Mutating a minibinder against a Dictyostelium helicase domain

The binder covers a largely helical surface of the target, where hydrophobic side chains lie among charged residues and neighbouring loops. The target is the helicase ATP-binding domain of Activating signal cointegrator 1 complex subunit 3-like, from Dictyostelium discoideum. The binder has 66 residues and meets it mainly through its first and third helices.

Target sequence: NCMYQSNDNAFISAPTNSGKTVCAEIALIRCFKQNPKAKVVYLAPMQDLASVRLKDWSNKFGVKSPFGLVVSDLTGDAVTDNKILDRSNIIVTNCEKWDILSRKWKQRKALQSINLLIVDELHLIGGEYGPTMEIVVSRMRYISTQTGNALRVIALSSSIANARDLVLWIGATPQTCY

Starting binder: SEEEEEKENKEFLLQVMKILYKEFAETNPGNKKLIEKFKKVIDKFKKSDPDEYEEIMYEMYLILLQ

Structure prediction before any mutation:
């Protein structure tokens, strides 16, 4: 299992889900160390996975933890979700909710200020959830290029046969395992 | 097998911790107490079982927060 990484973006394929999660958590911690007002978005393909992550990261990083960060999910209602986006440090949600919210990014400064995007279960990109995952990742990278906002994209995946194309698509470079 | 995957996961996490330790020590050379604490967390992880990994990793996270 190899880790693909650039200075800005990374594709992480680890032996277990816990190893991938640790890498994402380290990236998150570094992000807030460098910028305490950062906004981090974690996307799962389905709500059940998002809910599990939300509970875990609320415990580890939430307002009652030493980190003291606002960790939230989206509701699917645009008015509420814009308020959630403005006040949150970490958004843990599914790709469909993020797709809907991020479509009007030109009118939403918070959507132009995302510092870290974590996309989980990228190996599912060939299935039912793939088109939405592709759209939201591509949109966020496009927003970054148009606004000049530095965005780091980290993809977490099980082993997949054609990882090189996915690595290039997220803007990472292939690297060998140490 | 599950046992073999867990051994690979432990080795992967240990490599990550060692890389972070080196980087932390290089960027914070004057903080010898925290560097030593980080080394102790790595030593603790080497001796640990899988049900302890999350707690030990969180100890590392708190060091990185400093």
């Amino acid at each position: 299992n190899c880790m693909y990484q650039s200075n800005d973006n990374a594709f992480i394929s680890a032996p277990t889900n816990s190893g991938k999660t640790v890498c994402a958590e380290i990236a998150l911690i570094r992000c807030f160390k460098q910028n305490p007002k950062a906004k981090v978005v974690y996307l799962a393909p389905m709500q059940d996975l998002a809910s599990v992550r939300l509970k875990d990261w609320s415990n580890k990083f939430g307002v009652k933890s030493p980190f003291g960060l606002v960790v939230s999910d989206l509701t699917g209602d645009a008015v509420t979700d814009n308020k959630i986006l403005d006040r949150s440090n970490i958004i843990v949600t599914n790709c469909e909710k993020w797709d809907i919210l991020s479509r009007k990014w030109k009118q939403r400064k918070a959507l132009q200020s995302i510092n870290l995007l974590i996309v989980d279960e990228l190996h599912l990109i060939g299935g039912e959830y793939g088109p939405t995952m592709e759209i939201v990742v591509s949109r966020m990278r496009y927003i970054s290029t148009q606004t000049g906002n530095a965005l780091r994209v980290i993809a977490l995946s099980s082993s997949i046969a054609n990882a090189r194309d996915l690595v290039l698509w997220i803007g990472a470079t292939p690297q060998t395992c140490y | 097998s599950e046992e073999e995957e867990e051994k690979e996961n432990k080795e992967f996490l240990l490599q990550v911790m060692k890389i972070l330790y080196k980087e932390f020590a290089e960027t914070n050379p004057g903080n010898k107490k925290l560097i030593e604490k980080f080394k102790k967390v790595i030593d603790k992880f080497k001796k640990s079982d899988p049900d302890e990994y999350e707690e030990i990793m969180y100890e590392m996270y708190l060091i990185l927060l400093q």

All structures and changes in binding here are predicted by computer rather than measured. Each candidate is made from the running best, initially the starting binder, and compared with it. Residues belong to the binder unless marked as the target's.

Candidate 1. What does Gln15Tyr do in helix 1, where the glutamine has no steady contact with the target? Prediction: The modelled interface deteriorates sharply, and the binder can no longer be placed with confidence. No lost glutamine contact explains this, so the position may matter indirectly.

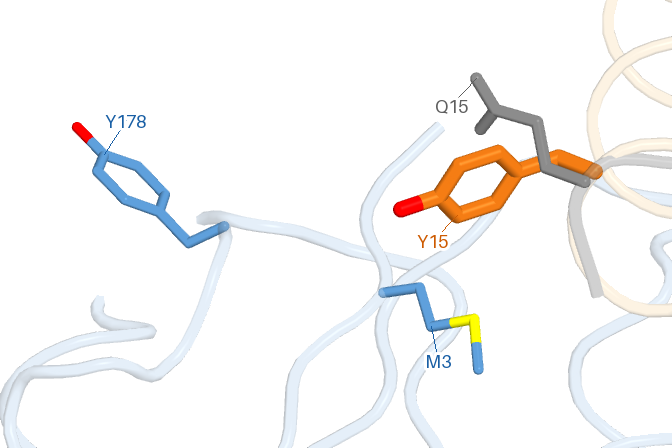
Gln15Tyr, with the old side chain in gray, the new one in orange, and target Met3 and Tyr178 in blue. Throughout, dashed lines are the polar contacts of just the one model drawn; a bond that most other predictions lack is treated as absent in the text.

Candidate 2. What if Gln15Asn keeps the amide of that same glutamine but shortens the side chain? Prediction: The effect is strongly negative. Asn15 makes no steady contact either, while Glu8 loses target Pro15 and Phe12 loses target Ala14 and Pro15. Asparagine suits helices less well than glutamine and may unsettle this stretch.

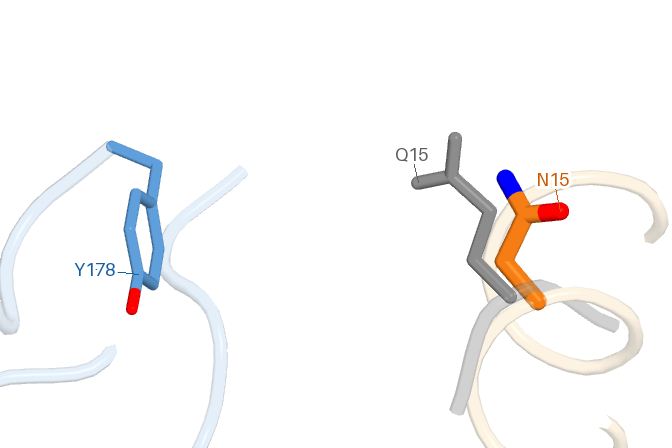
Gln15Asn, shown with target Tyr178.

Candidate 3. Leu13 in helix 1 rests against target Val22, and Leu62 in helix 3 against target Pro66. How do Leu13Ile and Leu62Glu fare together? Prediction: The modelled interface deteriorates greatly, leaving no reliable pose. Branching near the backbone at 13 or a charge on a nonpolar contact at 62 could each be responsible.

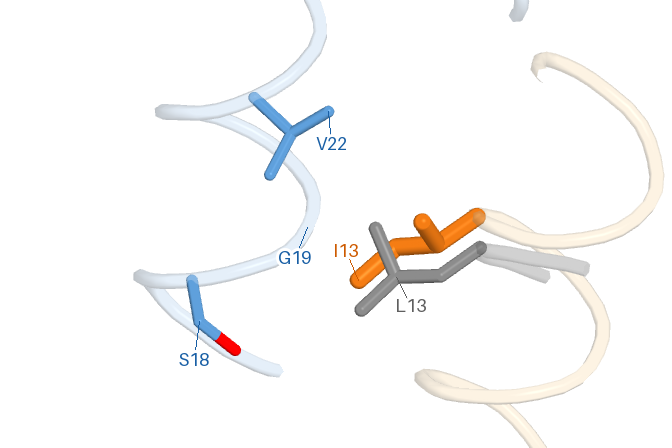
Leu13Ile beside target Ser18, Gly19 and Val22.

Candidate 4. What comes of Ile19Arg in helix 1 and Asn28His in a loop, when neither original residue steadily touches the target? Prediction: The modelled interface improves, and both mutations enter the running best. Neither new side chain makes a lasting contact, and Glu8 loses its packing against target Pro15, so the contacts do not account for the gain.

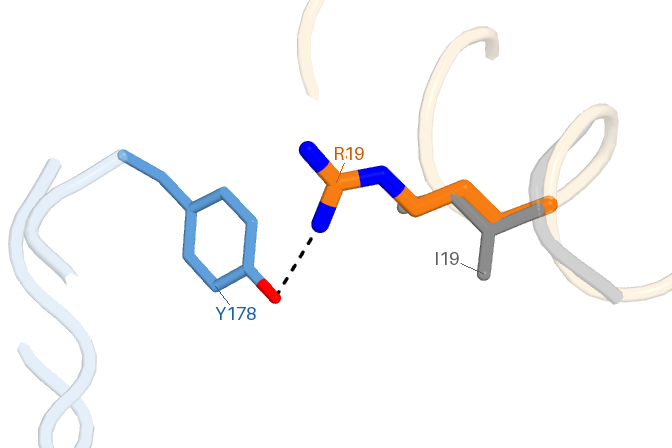
Ile19Arg, shown with target Tyr178.

Candidate 5. Phe12 in helix 1 now lies against target Asn1, Ala14, Gly19 and Cys23. Leu65 in helix 3 touches target Pro66 and Phe67 and has a backbone hydrogen bond to target Lys33. What follows from Phe12Lys with Leu65Tyr? Prediction: The effect is about neutral, and the running best stays. Lys12 has no steady partner, but Tyr65 meets target Ile29, Phe32 and Phe67, and Leu62 gains target Phe67. New packing on helix 3 may offset the loss on helix 1.

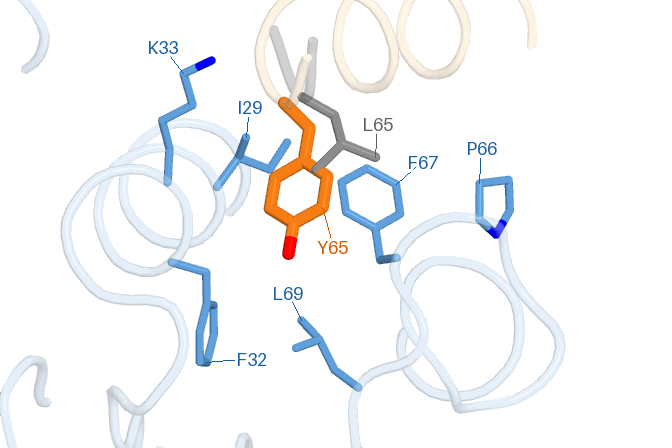
Leu65Tyr among target Ile29, Phe32, Lys33, Pro66 and Phe67.

Candidate 6. How does the binder take Phe12Tyr, Glu54Ser and Leu62Phe? Phe12 covers the patch around target Ala14, Glu54 in helix 3 forms a salt bridge with target Lys60 near the like-charged target Asp56, and Leu62 touches target Pro66. Prediction: A large negative effect. Tyr12 packs against target Ala14, Pro15 and Cys23, and Phe62 against target Pro66 and Phe67, but Ser54 only grazes target Lys60. The salt bridge from Glu23 to target Arg30 also goes, as does the bond from Leu65 to target Lys33. These polar losses may outweigh the added packing, which extends to target Tyr4 and Gln5.

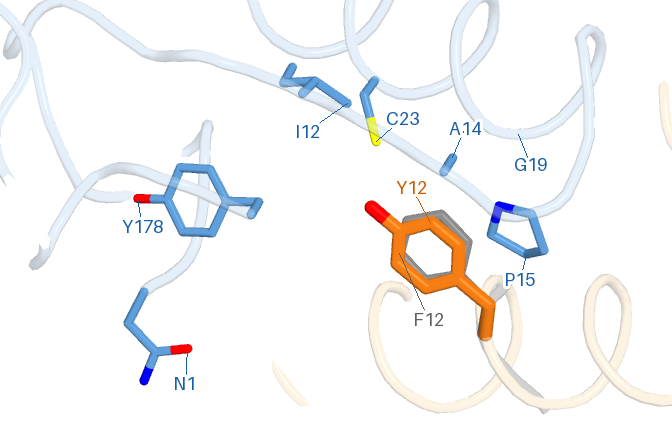
Phe12Tyr among target Asn1, Ala14, Pro15, Gly19 and Cys23.

Candidate 7. What does Phe12Leu do alone, replacing the ring that touches target Asn1, Ala14, Gly19 and Cys23? Prediction: The modelled interface deteriorates. Leu12 only brushes target Ala14 and Gly19. Leucine is still hydrophobic but probably too small to fill this patch, and no accompanying mutation can make up for it.

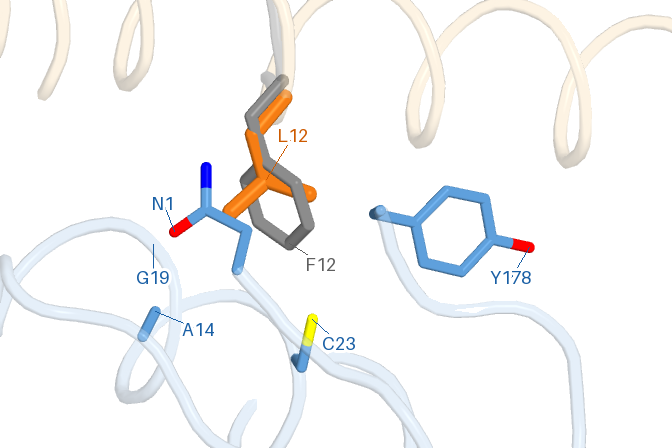
Phe12Leu with target Asn1, Ala14, Gly19, Cys23 and Tyr178.

Candidate 8. Along helix 1, Phe12 occupies that patch, Leu13 touches target Val22, and Glu23 pairs with target Arg30. What happens with Phe12Met, Leu13Glu and Glu23Lys? Prediction: The effect is strongly negative, and no trustworthy pose emerges. Losing the ring, putting a charge against valine and facing arginine with lysine are all plausible causes that this candidate cannot separate.

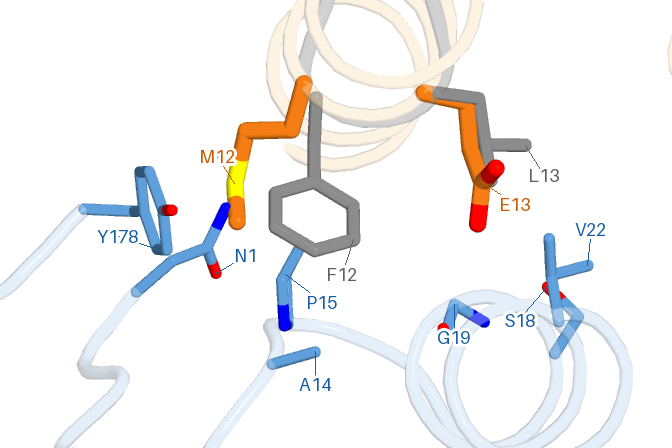
Phe12Met and Leu13Glu laid onto the earlier pose, with target Ala14, Pro15, Gly19 and Val22.

Candidate 9. What is the effect of Glu23Arg, Tyr58Arg and Leu65Met? Glu23 pairs with target Arg30, and Leu65 contacts target Lys33, Pro66 and Phe67. Tyr58 in helix 3 packs against target Lys60 and Phe67 and hydrogen-bonds to that lysine's backbone. Prediction: The modelled interface deteriorates markedly. Arg23 puts a like charge beside target Arg30, and Arg58 scarcely reaches target Ser65 and Pro66. Repulsion and lost aromatic packing probably outweigh the contacts of Met65 with target Ile29, Phe32, Lys33 and Phe67.

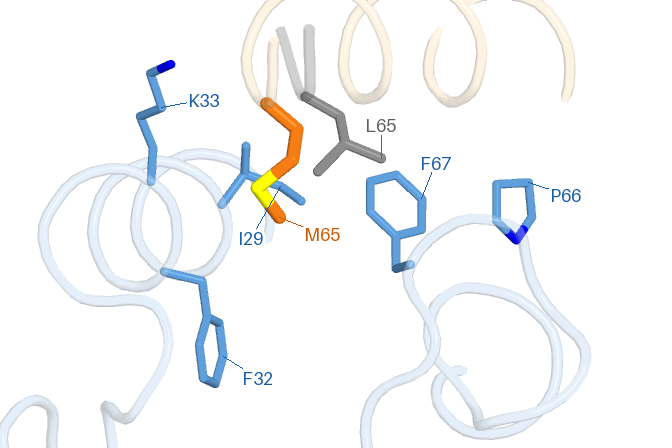
Leu65Met among target Ile29, Phe32, Lys33, Pro66 and Phe67.

Candidate 10. Tyr61 in helix 3 hydrogen-bonds to target Glu25 and packs against target Glu25, Ile29, Phe61 and Phe67. What does Tyr61Leu do? Prediction: The negative effect is large, and the binder's placement becomes uncertain. Leucine offers neither the ring nor the hydroxyl, which suggests that the tyrosine anchors helix 3 in a partly polar, partly hydrophobic site.

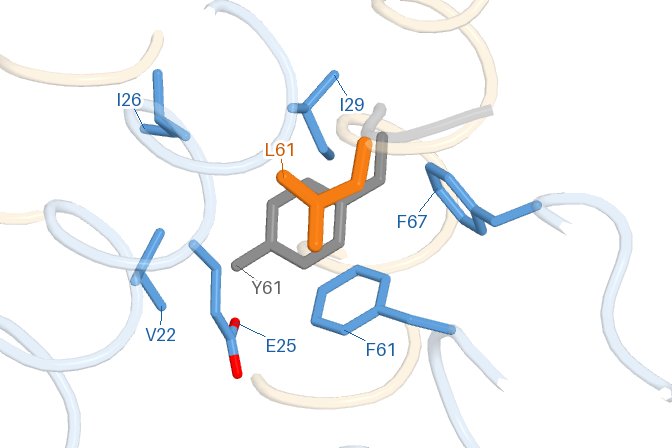
Tyr61Leu with target Glu25, Ile26, Ile29, Phe61 and Phe67.

Candidate 11. How do Phe45His, Tyr53Thr and Leu65Ala fare? Phe45 in helix 2 and Tyr53 in helix 3 have no steady target contact, while Leu65 meets target Lys33, Pro66 and Phe67. Prediction: The effect is positive, and all three join the running best. His45 and Thr53 still make no steady contact, and Ala65 retains target Phe67. Elsewhere, Asn9 gains a hydrogen bond to the backbone of target Gly19, His28 bonds to target Lys33, and Leu62 reaches target Phe67. The binder may settle differently, though no single mutation can take the credit.

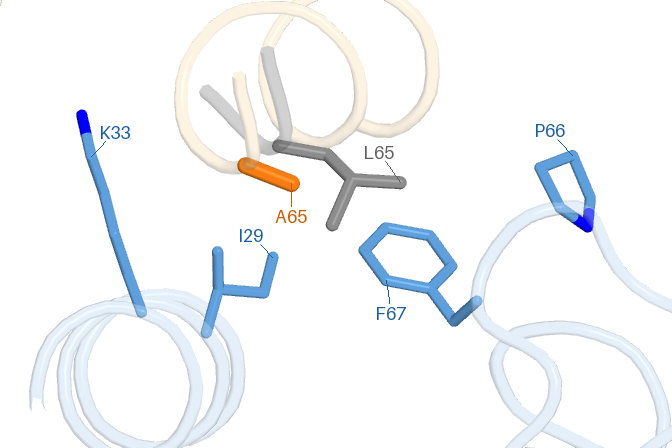
Leu65Ala with target Ile29, Lys33, Pro66 and Phe67.

Candidate 12. Leu20 in helix 1 rests on target Ile26, and Tyr61 bonds to target Glu25 while touching target Ile29 and Phe61. What comes of Leu20Asp with Tyr61Phe? Prediction: The modelled interface deteriorates severely, with no dependable pose. Phenylalanine lacks the bonding hydroxyl, and aspartate is short, charged and poorly suited to helices, so either mutation may be at fault.

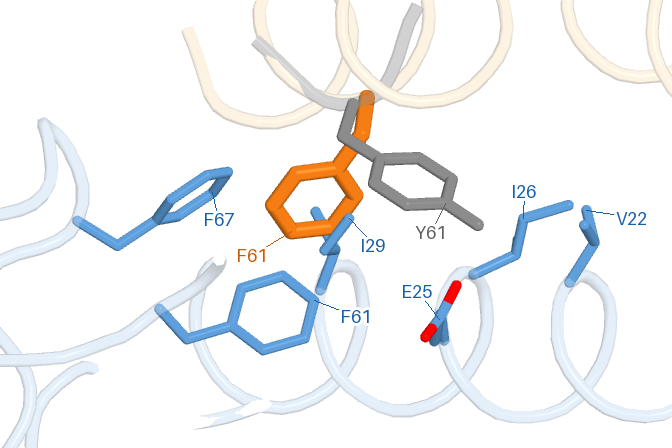
Tyr61Phe laid onto the earlier pose, with target Glu25, Ile29, Phe61 and Phe67.

Candidate 13. What does Leu20Glu do alone at that contact with target Ile26? Prediction: The modelled interface improves, making this the running best. Glu20 keeps the packing and adds a salt bridge to target Arg30, while Tyr61 gains target Ile26. Glutamate seems long enough to lay its methylene groups against the isoleucine and still bring its charge to the arginine, which aspartate may not manage.

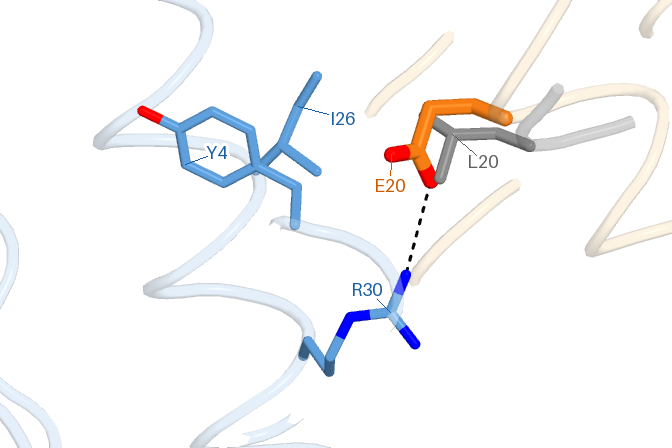
Leu20Glu with target Tyr4, Ile26 and Arg30.

Candidate 14. Asn9 in helix 1 hydrogen-bonds to target Thr16, Ser18 and Gly19, Arg19 now lies against target Asn1 and Gln5, and Ala65 touches target Phe67. What follows from Asn9Arg, Arg19Glu and Ala65Val? Prediction: A strongly negative effect, with no confident placement of the binder. Arginine may be too long to reproduce the asparagine's bonds, but the charge reversal at 19 or the branching at 65 could also contribute.

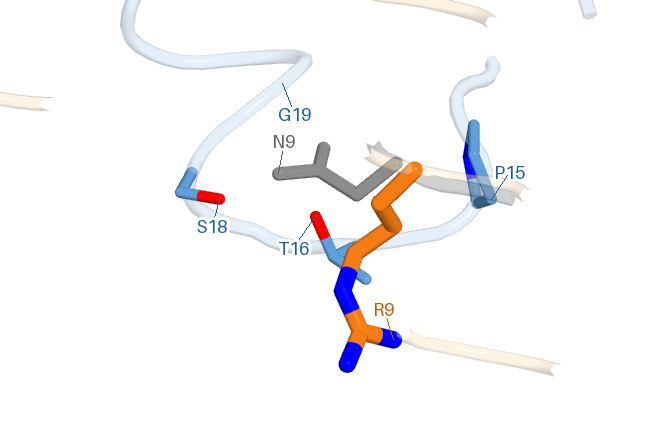
Asn9Arg laid onto the earlier pose, with target Pro15, Thr16, Ser18 and Gly19.

Candidate 15. How does Leu64Trp fare in helix 3, where the leucine now touches target Ile26 and bonds through its backbone to target Lys33? Prediction: The modelled interface deteriorates sharply. Trp64 lies against target Ile29 instead, His28 loses its bond to target Lys33, and Tyr61 loses target Ile26. The bulky ring probably displaces its neighbours.

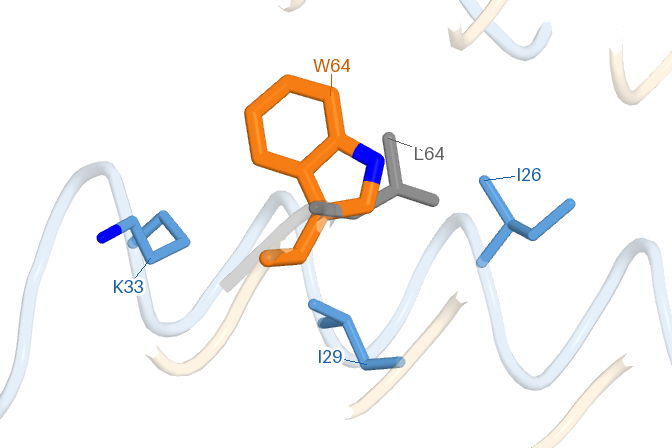
Leu64Trp beside target Ile26, Ile29 and Lys33.

Candidate 16. In helix 1, Leu13 rests on target Val22 and Phe24 just grazes target Lys33. What do Leu13Ile and Phe24Trp do? Prediction: Their effect is strongly negative. Ile13 has no steady contact, Trp24 still only grazes target Lys33, and Arg19 loses target Asn1. Together with candidate 3, this suggests that isoleucine fits poorly at 13, although neither candidate tests it alone.

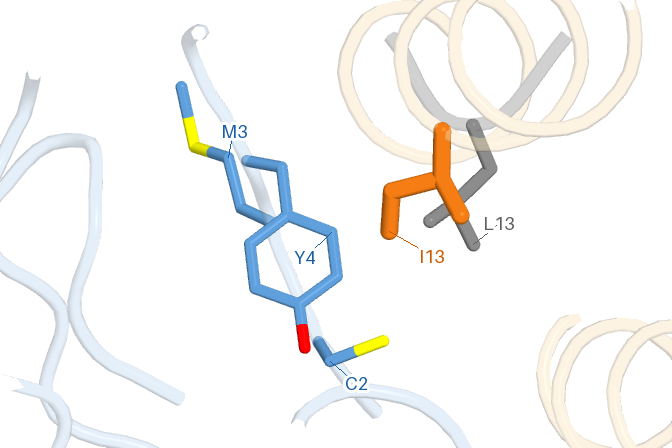
Leu13Ile, with the old binder laid onto the new pose and target Cys2, Met3 and Tyr4 drawn.

Candidate 17. Tyr58 packs against target Lys60 and Phe67 and bonds to the lysine's backbone. What happens when Tyr58Phe removes its hydroxyl? Prediction: The modelled interface holds about level, so the running best keeps tyrosine. Phe58 loses the bond but retains the packing and adds target Pro66, while Arg19 loses target Asn1. The ring appears to matter more than the hydroxyl here.

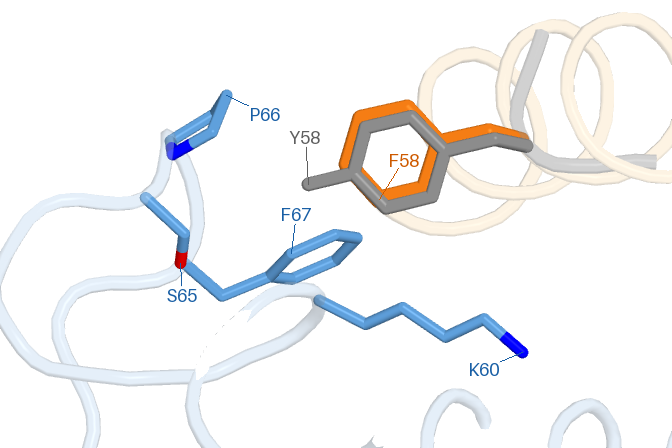
Tyr58Phe with target Lys60, Ser65, Pro66 and Phe67.

Candidate 18. Phe12 now sits among target Ala14, Pro15, Gly19, Cys23 and Tyr178, and Ala65 touches target Phe67. What is the effect of Phe12Tyr with Ala65Arg? Prediction: The modelled interface deteriorates greatly and yields no reliable pose. A hydroxyl may be unwelcome at 12, which would also fit candidate 6, or Arg65 may be repelled by target Lys33.

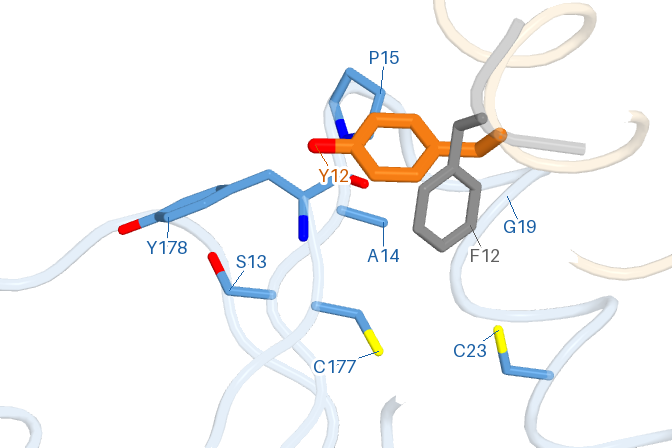
Phe12Tyr laid onto the earlier pose, with target Ala14, Pro15, Gly19, Cys23 and Tyr178.

The best design overall is candidate 13, carrying Ile19Arg, Leu20Glu, Asn28His, Phe45His, Tyr53Thr and Leu65Ala. Its interface is predicted with confidence and improves greatly on that of the starting binder.

Final binder: SEEEEEKENKEFLLQVMKREYKEFAETHPGNKKLIEKFKKVIDKHKKSDPDETEEIMYEMYLILAQ

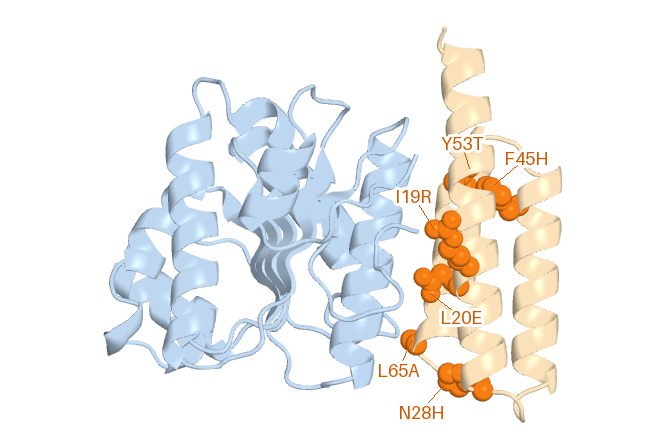
The final complex, with the target in pale blue, the binder in pale orange, and side chains that differ from the start as orange spheres.

What does this target want from a binder? The predictions favor aromatic anchors: Phe12 on the patch around target Ala14 and Gly19, Tyr61 against target Glu25 and Ile29, and tyrosine or phenylalanine at 58 by target Lys60 and Phe67. Around them, Leu13, Met57, Met60 and Leu64 cover target Val22 and Ile26, and Leu62 covers target Pro66 and Phe67. Alanine suffices at 65 in the best design.

At the polar edges, the predictions favor glutamates at 20 and 23 facing target Arg30, with Glu20 the only gain traced to a single mutation. The best design also has Asn9 bonding around target Thr16, His28 bonding to target Lys33, and Glu54 pairing with target Lys60.

The predictions argue against leucine at 12 or 61, tryptophan at 64, and tyrosine or asparagine in place of Gln15, even though that glutamine has no steady target contact. Less certainly, since these appear only in combinations, they disfavor tyrosine at 12, replacing Leu13, and a positive charge at 23.